# Shaping an antibody interface on a DIM6/NTAB family protein

The binder covers a mixed surface of loops, helices and strands, where charged side chains sit beside exposed backbone. This surface belongs to the target, a conserved DIM6/NTAB family protein from Rhodobacterales. All structures and outcomes here are computed, and none has been measured.

Target sequence: MTTPTSFDERAFRDALGRFATGVTIVTCNGPDGPMGITANSFASLSLDPPLVLWSPAKSSRRYEAFVNATEFAIHVASYDQLDLCRDFAKSAGGSSDTDWKQAATGCPYLEGGVARFMCKQHATFDGGDHTIIVGKVIDFQATEGSSLIFSNGKYVAG

The binder is an antibody Fv with a heavy chain (HC) and a light chain (LC), each numbered sequentially.

Starting design: VH: EVQLVQSGAEVKKPGSSVKVSCKASGGTFSRYAISWVRQAPGQGLEWMGGIRLRSGITNYAQKFQGRVTITADESTSTAYMELSSLRSEDTAVYYCAREDNWDGLIDIWGQGTLVTVSS VL: NFMLTQPHSVSESPGKTVTISCTRSSGDIEFYYVYWYQQRPGSAPTTVIYRDNKRLSGVPDRFSGSIDSSSNSASLTISGLKTEDEADYYCQSYDVDIDIHVFGGGTKLTVL

This is the structural model for those sequences.
Amino acid sequence: MTTPTSFDERAFRDALGRFATGVTIVTCNGPDGPMGITANSFASLSLDPPLVLWSPAKSSRRYEAFVNATEFAIHVASYDQLDLCRDFAKSAGGSSDTDWKQAATGCPYLEGGVARFMCKQHATFDGGDHTIIVGKVIDFQATEGSSLIFSNGKYVAG
Amino acid sequence: EVQLVQSGAEVKKPGSSVKVSCKASGGTFSRYAISWVRQAPGQGLEWMGGIRLRSGITNYAQKFQGRVTITADESTSTAYMELSSLRSEDTAVYYCAREDNWDGLIDIWGQGTLVTVSS
Amino acid sequence: NFMLTQPHSVSESPGKTVTISCTRSSGDIEFYYVYWYQQRPGSAPTTVIYRDNKRLSGVPDRFSGSIDSSSNSASLTISGLKTEDEADYYCQSYDVDIDIHVFGGGTKLTVL
């Protein structure tokens, strides 16, 4: 345990959870096929160039695939995708029901949700126990719908 | 339908090694993972480790790290588990099991291989 | 790592309902999949429930799985007990981020 801060880790996580976020599924080609991970670290970064970011934990076995991926897709989940988001929190390949699509470049993606950003890796930055992955958006779409929200450790409708 | 057929029972002396094979028959091999699970007499199931068949990536339970090696041969649709430095408490039935990739679902079990470690 | 704790044994009469618990020692159980296996004496295990509450093909609908976040536990419920249900039952959980499987200690079900 490091002591650069005296914060109670549980109390710190609780405080961070007060900030409601959307929920995303980030996808890439993994060593054993298409893979995904549910994440709430998505943020916009720049309009010119068009940049977004998200942050995988270094402790995750999925980390190496994403940090080395030249292309990835970020899906902003709709409320009706709650079960899909739970699947990608608990598994890397989704389920046998997962309907993987493939962009012309080979990058895997999923239909549905309220937005999708097709990204080329632009930069990575050290974020302590996470890595910040910056994506340059090469294509995007948005669709009407209620967003899935993560607040106080729980999923809610937006 | 896929079946997993394991090699036959073995009797080993303490300090030696055993290598158990697990052959998939019925055709489907490369897009799954194979886990190895053991069960000592009268005891429960204990996961030892596994191998992702497409990438060859392995992972092992901490208890067995350094003593277990799991490999696979795609050309024969066969996975192997080798356990070294055997002790009497390693006497168990060793199962191979197929799991869906990254899902944790174990859907097909081998018949088991009894390994007896005695002097 | 974490542990999964099951009762050593349960018993119940034919036609009745039994529930077998599986309690997780650390981490919130609702964020991990739980699986259930049946093992008859002398046989390899077979999968009964996957992904918390889904039955594998061929499993009777009297078998069901559930999660209770307040007790940090999963349950296997068998209604309309039959003598053929007498077996050992194991829960198992998978942590995708570290690629680890953990089995519970097993529960012997006796149908009296």

Each mutant is made from and compared with the baseline, the best design so far.

## HC Asn59 to Trp, LC Asp99 to Ile

Q: HC Asn59 grazes target Arg61, and LC Asp99 rests against it. How do Trp and Ile, respectively, fare?

A: The mutant ranks far lower. It has no reliable pose, so contacts cannot explain why, though hydrophobic neighbours may suit arginine's charge poorly.

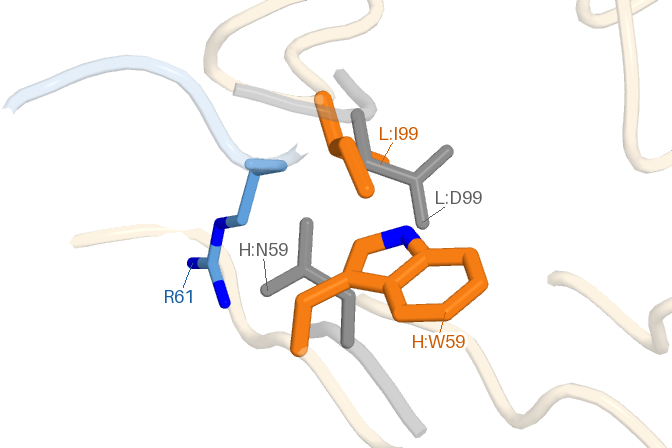
HC Asn59 to Trp and LC Asp99 to Ile near target Arg61, with old side chains gray, new ones orange and target residues blue. Dashes in these pictures mark polar contacts in a single prediction; the description keeps to bonds found in a majority of the models.

## HC Arg52 to Lys, HC Ser55 to Asn

Q: In CDR-H2, Arg52 touches target Asp32, while Ser55 hydrogen-bonds to it and meets target Pro31. What happens with Lys52 and Asn55?

A: Predicted affinity decreases sharply. The binder's placement is uncertain, and neither conservative substitution can be blamed alone.

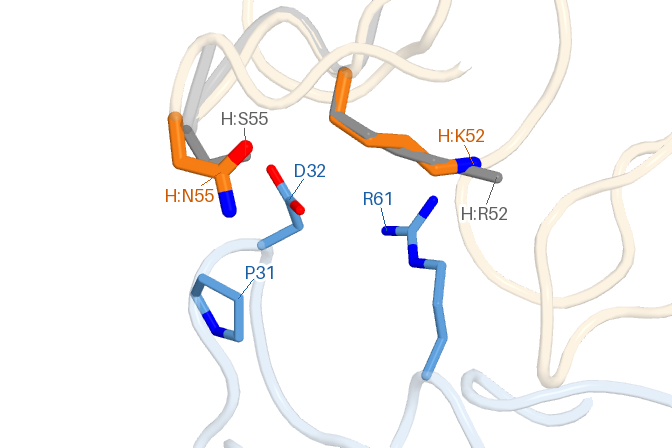
HC Arg52 to Lys and Ser55 to Asn, overlaid on the earlier pose, with target Pro31, Asp32 and Arg61.

## HC Arg52 to His

Q: What if HC Arg52, lying against target Asp32, alone becomes His?

A: This mutant ranks higher and becomes the baseline. His52 keeps the contact, while HC Trp102 now reaches target Asp32 and HC Asp103 meets target Ser91. The shorter side chain may let CDR-H3 settle closer.

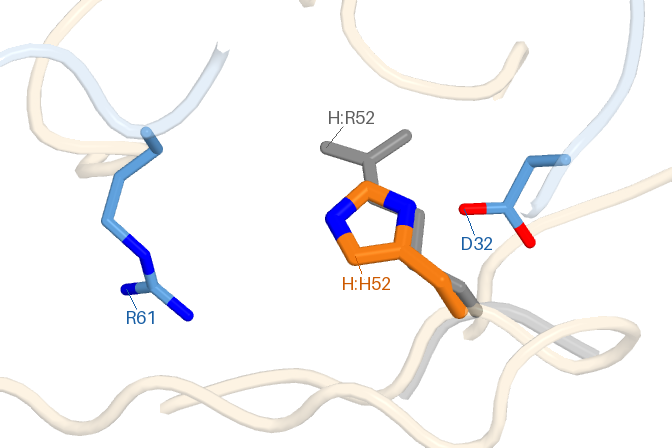
HC Arg52 to His, with target Asp32 and Arg61.

## HC Ser30 to Arg, LC Tyr94 to Phe

Q: HC Ser30 has no steady target contact, and LC Tyr94 only brushes target Lys90. What do Arg30 and Phe94 bring?

A: The pair is far inferior by the score. Neither new residue holds a steady contact. Among other shifts, HC Asn59 and Trp102 lose hydrogen bonds to target Arg61 and Asp32, respectively, so the harm may be indirect.

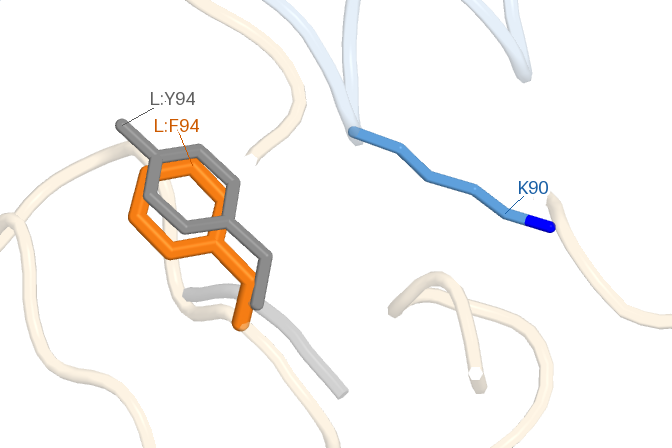
LC Tyr94 to Phe, with target Lys90.

## HC Trp102 to Tyr, LC Val96 to Leu

Q: Trp102 in CDR-H3 contacts target Asp32, Arg61 and Ala92, and Val96 in CDR-L3 touches target Arg62, Lys90 and Ser91. How do Tyr102 and Leu96 compare?

A: Predicted affinity increases, and both are carried forward. The pose shifts. Tyr102 hydrogen-bonds to the backbone of target Gly33 and Pro34, lies against Met35 and Gly93, and retains a backbone bond with Ala92. Leu96 pairs its backbone with that of target Arg61. HC Arg31 gains a salt bridge to target Asp32, while HC His52 moves to target Arg61. The new seating may fit these loops more closely, but neither substitution earns sole credit.

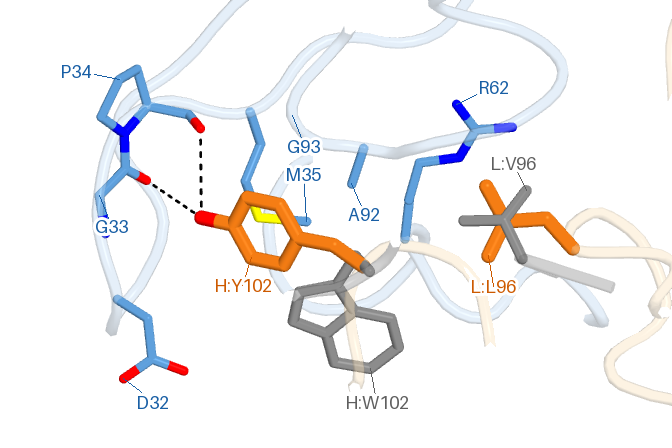
HC Trp102 to Tyr and LC Val96 to Leu, with target Asp32, Gly33, Pro34, Met35, Arg62, Ala92 and Gly93.

## HC Asp103 to His, LC Asp97 to Leu

Q: HC Asp103 touches target Ser91. LC Asp97 forms a salt bridge with target Arg62 and backbone hydrogen bonds with target Ser59 and Ser60. What follows from His103 and Leu97?

A: The mutant underperforms badly in silico, and no dependable pose emerges. Leucine cannot form the salt bridge, a plausible cost, but His103 may also contribute.

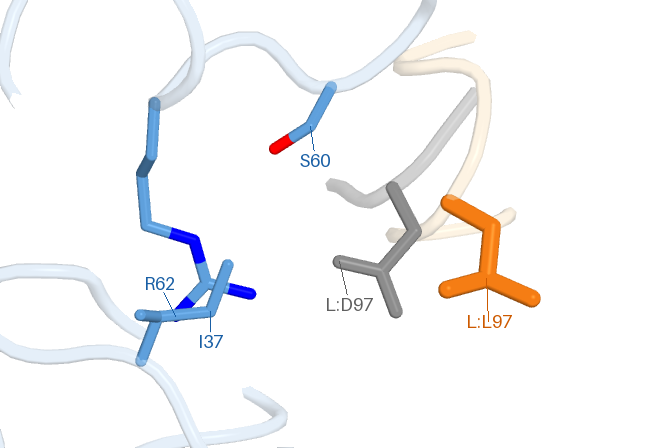
LC Asp97 to Leu, overlaid on the earlier pose, with target Ile37, Ser60 and Arg62.

## LC Phe31 to Trp, LC Asp99 to Asn

Q: Phe31 in CDR-L1 sits against target Arg86, Ala89 and Tyr155, while LC Asp99 now skims target Ser59 and Arg61. What do Trp31 and Asn99 change?

A: The result is superior by the score and becomes the baseline. Trp31 keeps the old contacts and adds target Leu82 and Cys85. Asn99 hydrogen-bonds to target Arg61, which HC His52 releases. The larger ring probably covers the helical patch more fully, although the two effects are not separated here.

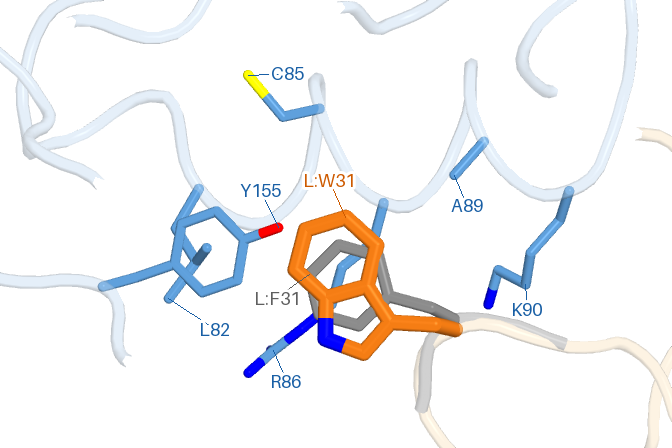
LC Phe31 to Trp, with target Leu82, Cys85, Arg86, Ala89 and Tyr155.

## LC Trp31 to Leu, LC Leu96 to Val

Q: LC Trp31 covers that helical patch, and LC Leu96 contacts target Arg61, Arg62, Lys90 and Ser91. How do the smaller Leu31 and Val96 fare?

A: They rank far lower. Both touch only target Lys90, Leu31 faintly, and the backbone bond to target Arg61 disappears. Lost packing at either site could be responsible.

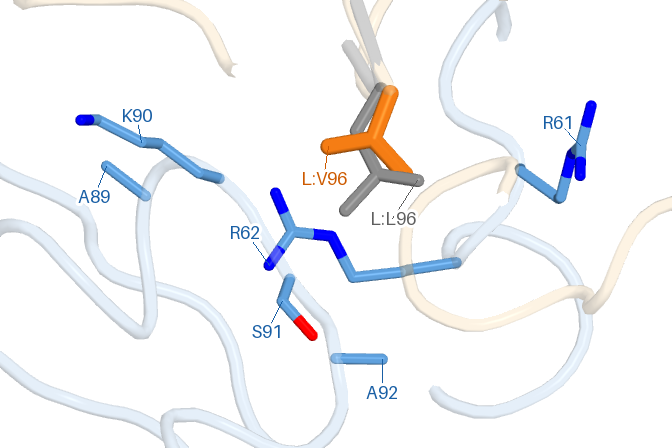
LC Leu96 to Val, with target Arg61, Arg62, Lys90 and Ser91.

## HC Tyr102 to Phe

Q: HC Tyr102 hydrogen-bonds to the backbone of target Gly33 and Pro34. What happens with Phe, which has no hydroxyl?

A: Predicted affinity is about unchanged, and Tyr stays. Phe loses those bonds and trades target Met35 for Asp32, but keeps the packing against target Ala92 and Gly93 and the backbone bond to Ala92. The hydroxyl therefore seems dispensable.

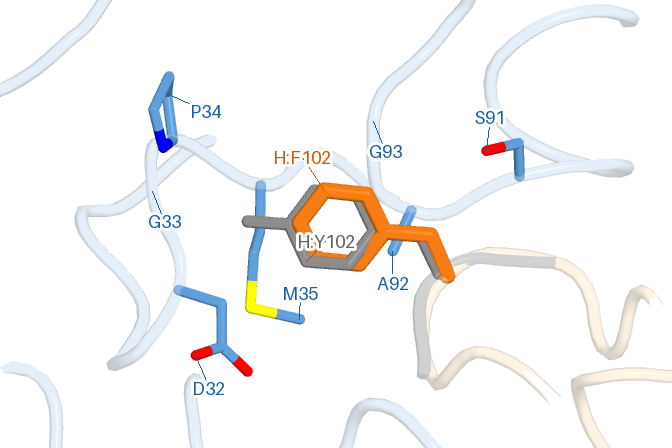
HC Tyr102 to Phe, with target Asp32, Gly33, Pro34, Met35, Ala92 and Gly93.

## HC Asn101 to Gln, HC Asp103 to His

Q: In CDR-H3, Asn101 hydrogen-bonds to target Arg61, and Asp103 adjoins target Ser91. What comes of Gln101 and His103?

A: Predicted affinity decreases greatly. Both still contact their partners, and His103 even adds a hydrogen bond. HC Tyr102, however, loses its bonds to target Gly33 and Pro34 and its packing against Gly93. Extra bulk or the lost charge may unsettle the loop.

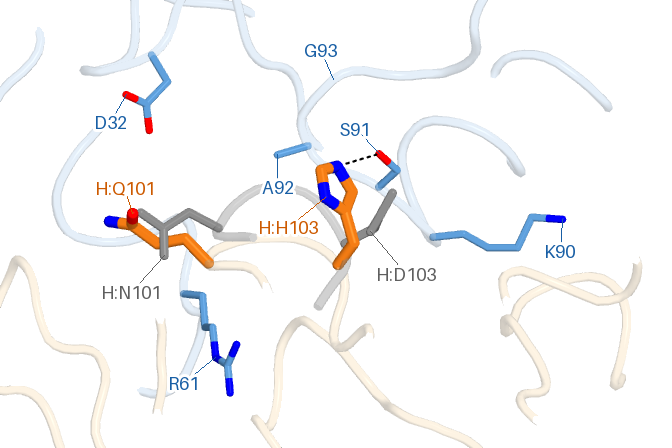
HC Asn101 to Gln and Asp103 to His, with target Arg61, Ser91, Ala92 and Gly93.

## HC Asp103 to Gly, LC Glu30 to Asp

Q: HC Asp103 meets target Ser91, and LC Glu30 forms a salt bridge with target Arg86. How do Gly103 and Asp30 compare?

A: The mutant is inferior by the score. Asp30 preserves the bridge, but Gly103 merely grazes target Arg61, and HC Tyr102 loses its bonds to target Gly33 and Ala92. Glycine may loosen CDR-H3, though its effect is not isolated.

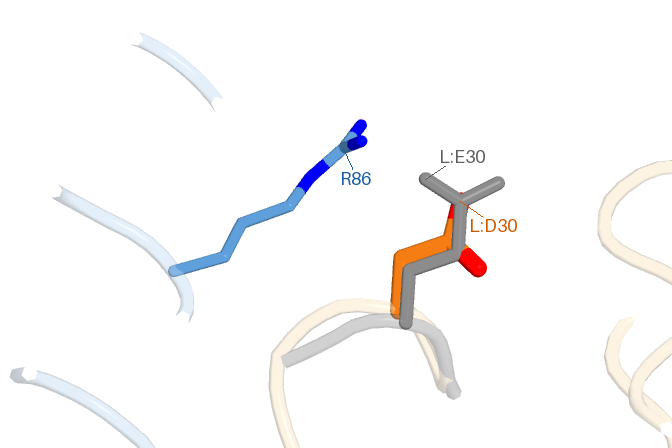
LC Glu30 to Asp, with target Arg86.

## LC Trp31 to Tyr

Q: LC Trp31 spans target Leu82, Cys85, Arg86, Ala89 and Tyr155. What does Tyr do in its place?

A: It underperforms by a wide margin in silico. Of those contacts only Tyr155 remains, and LC Glu30 stops packing against target Arg86. This single substitution suggests that the patch needs the breadth of tryptophan's fused rings.

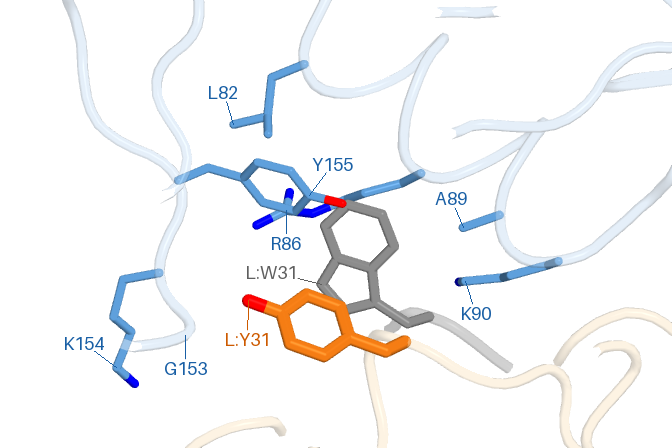
LC Trp31 to Tyr, with target Leu82, Arg86, Ala89 and Tyr155.

## LC Trp31 to Asp, LC Tyr94 to Lys

Q: LC Trp31 lies on the same patch, and LC Tyr94 hydrogen-bonds to target Arg61. What happens with the charged Asp31 and Lys94?

A: The mutant ranks much lower. The pose shifts, leaving Asp31 just brushing target Lys90 and Lys94 without a steady partner. A small acid probably cannot replace the ring's packing, and lysine may be repelled by target Arg61.

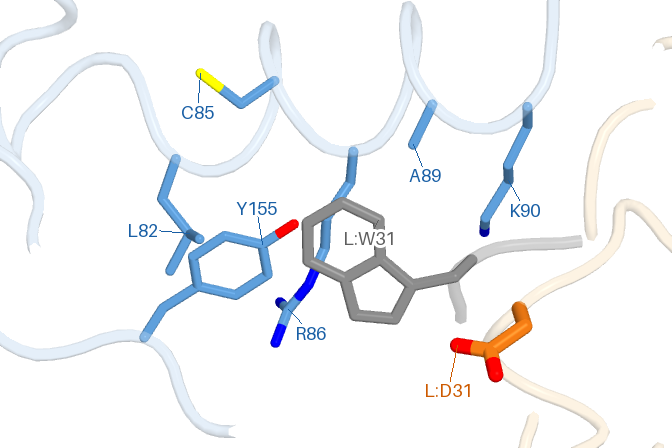
LC Trp31 to Asp, with target Leu82, Cys85, Arg86, Ala89, Lys90 and Tyr155.

## LC Tyr94 to Phe, LC Asn99 to Asp

Q: LC Tyr94 and Asn99 both hydrogen-bond to target Arg61. How do Phe94 and Asp99 fare?

A: They rank about level with the baseline, which is retained. Both lie against target Arg61, and Asp99 forms a salt bridge with it, perhaps offsetting the lost bonds. Phe94 is thus tolerated here, though it was part of an earlier low-ranking pair.

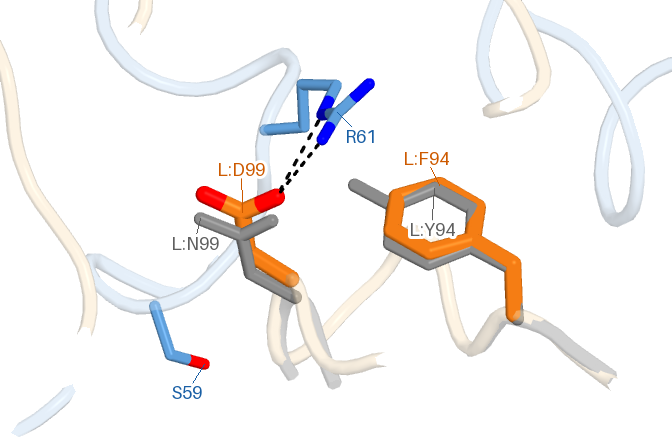
LC Tyr94 to Phe and Asn99 to Asp, with target Ser59 and Arg61.

## LC Asp52 to Thr

Q: Asp52 in CDR-L2 forms a salt bridge with target Lys90 in the starting design but now hardly reaches it. What does Thr change?

A: Predicted affinity holds roughly steady, and Asp stays. Thr makes no lasting contact, suggesting that this position has become peripheral.

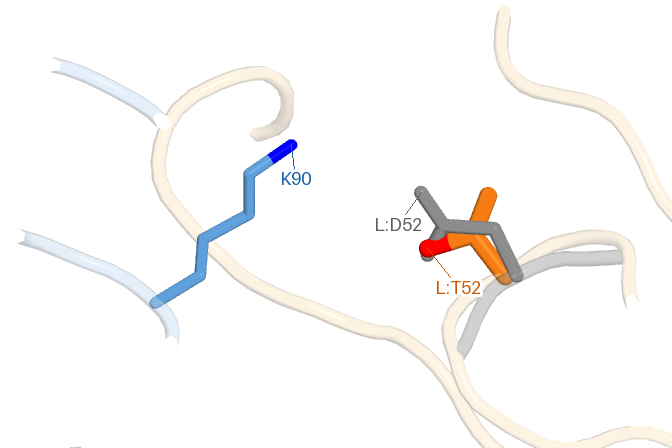
LC Asp52 to Thr, with target Lys90.

## What this target wants from a binder

The best design combines HC Arg52 to His and Trp102 to Tyr with LC Phe31 to Trp, Val96 to Leu and Asp99 to Asn. It ranks far higher than the start, and its interface is predicted with confidence.

Final design: VH: EVQLVQSGAEVKKPGSSVKVSCKASGGTFSRYAISWVRQAPGQGLEWMGGIHLRSGITNYAQKFQGRVTITADESTSTAYMELSSLRSEDTAVYYCAREDNYDGLIDIWGQGTLVTVSS VL: NFMLTQPHSVSESPGKTVTISCTRSSGDIEWYYVYWYQQRPGSAPTTVIYRDNKRLSGVPDRFSGSIDSSSNSASLTISGLKTEDEADYYCQSYDLDINIHVFGGGTKLTVL

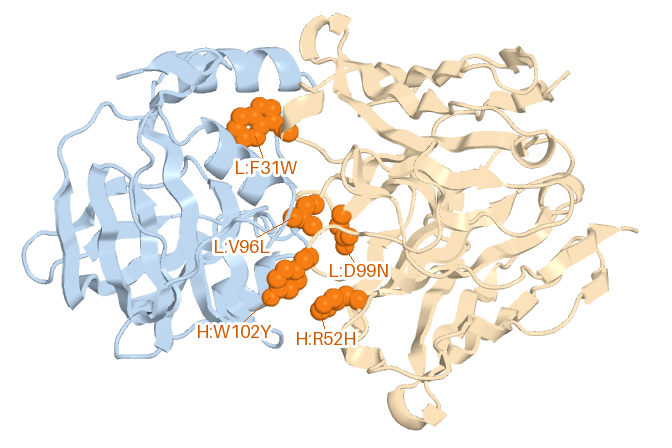
The final complex, with the target pale blue, the binder pale orange and side chains that differ from the start as orange spheres.

The predictions favor Trp at LC 31, spread across target Leu82, Cys85, Arg86, Ala89 and Tyr155. They also favor His at HC 52, Tyr or Phe at HC 102 against target Ala92 and Gly93, and Leu at LC 96, although that position is only changed in pairs.

Around target Arg61, the modelled interface uses polar partners: HC Glu99 and Asn101, and Asn or Asp at LC 99. Opposite charges pair elsewhere, with LC Asp97 at target Arg62, LC Glu30 at target Arg86, and HC Arg31 and Arg54 at target Asp32.

The predictions argue most clearly against smaller side chains at LC 31. On the less certain evidence of paired substitutions, they also disfavor replacing HC Asp103 or putting hydrophobic residues at LC 97 and 99, beside the target's arginines.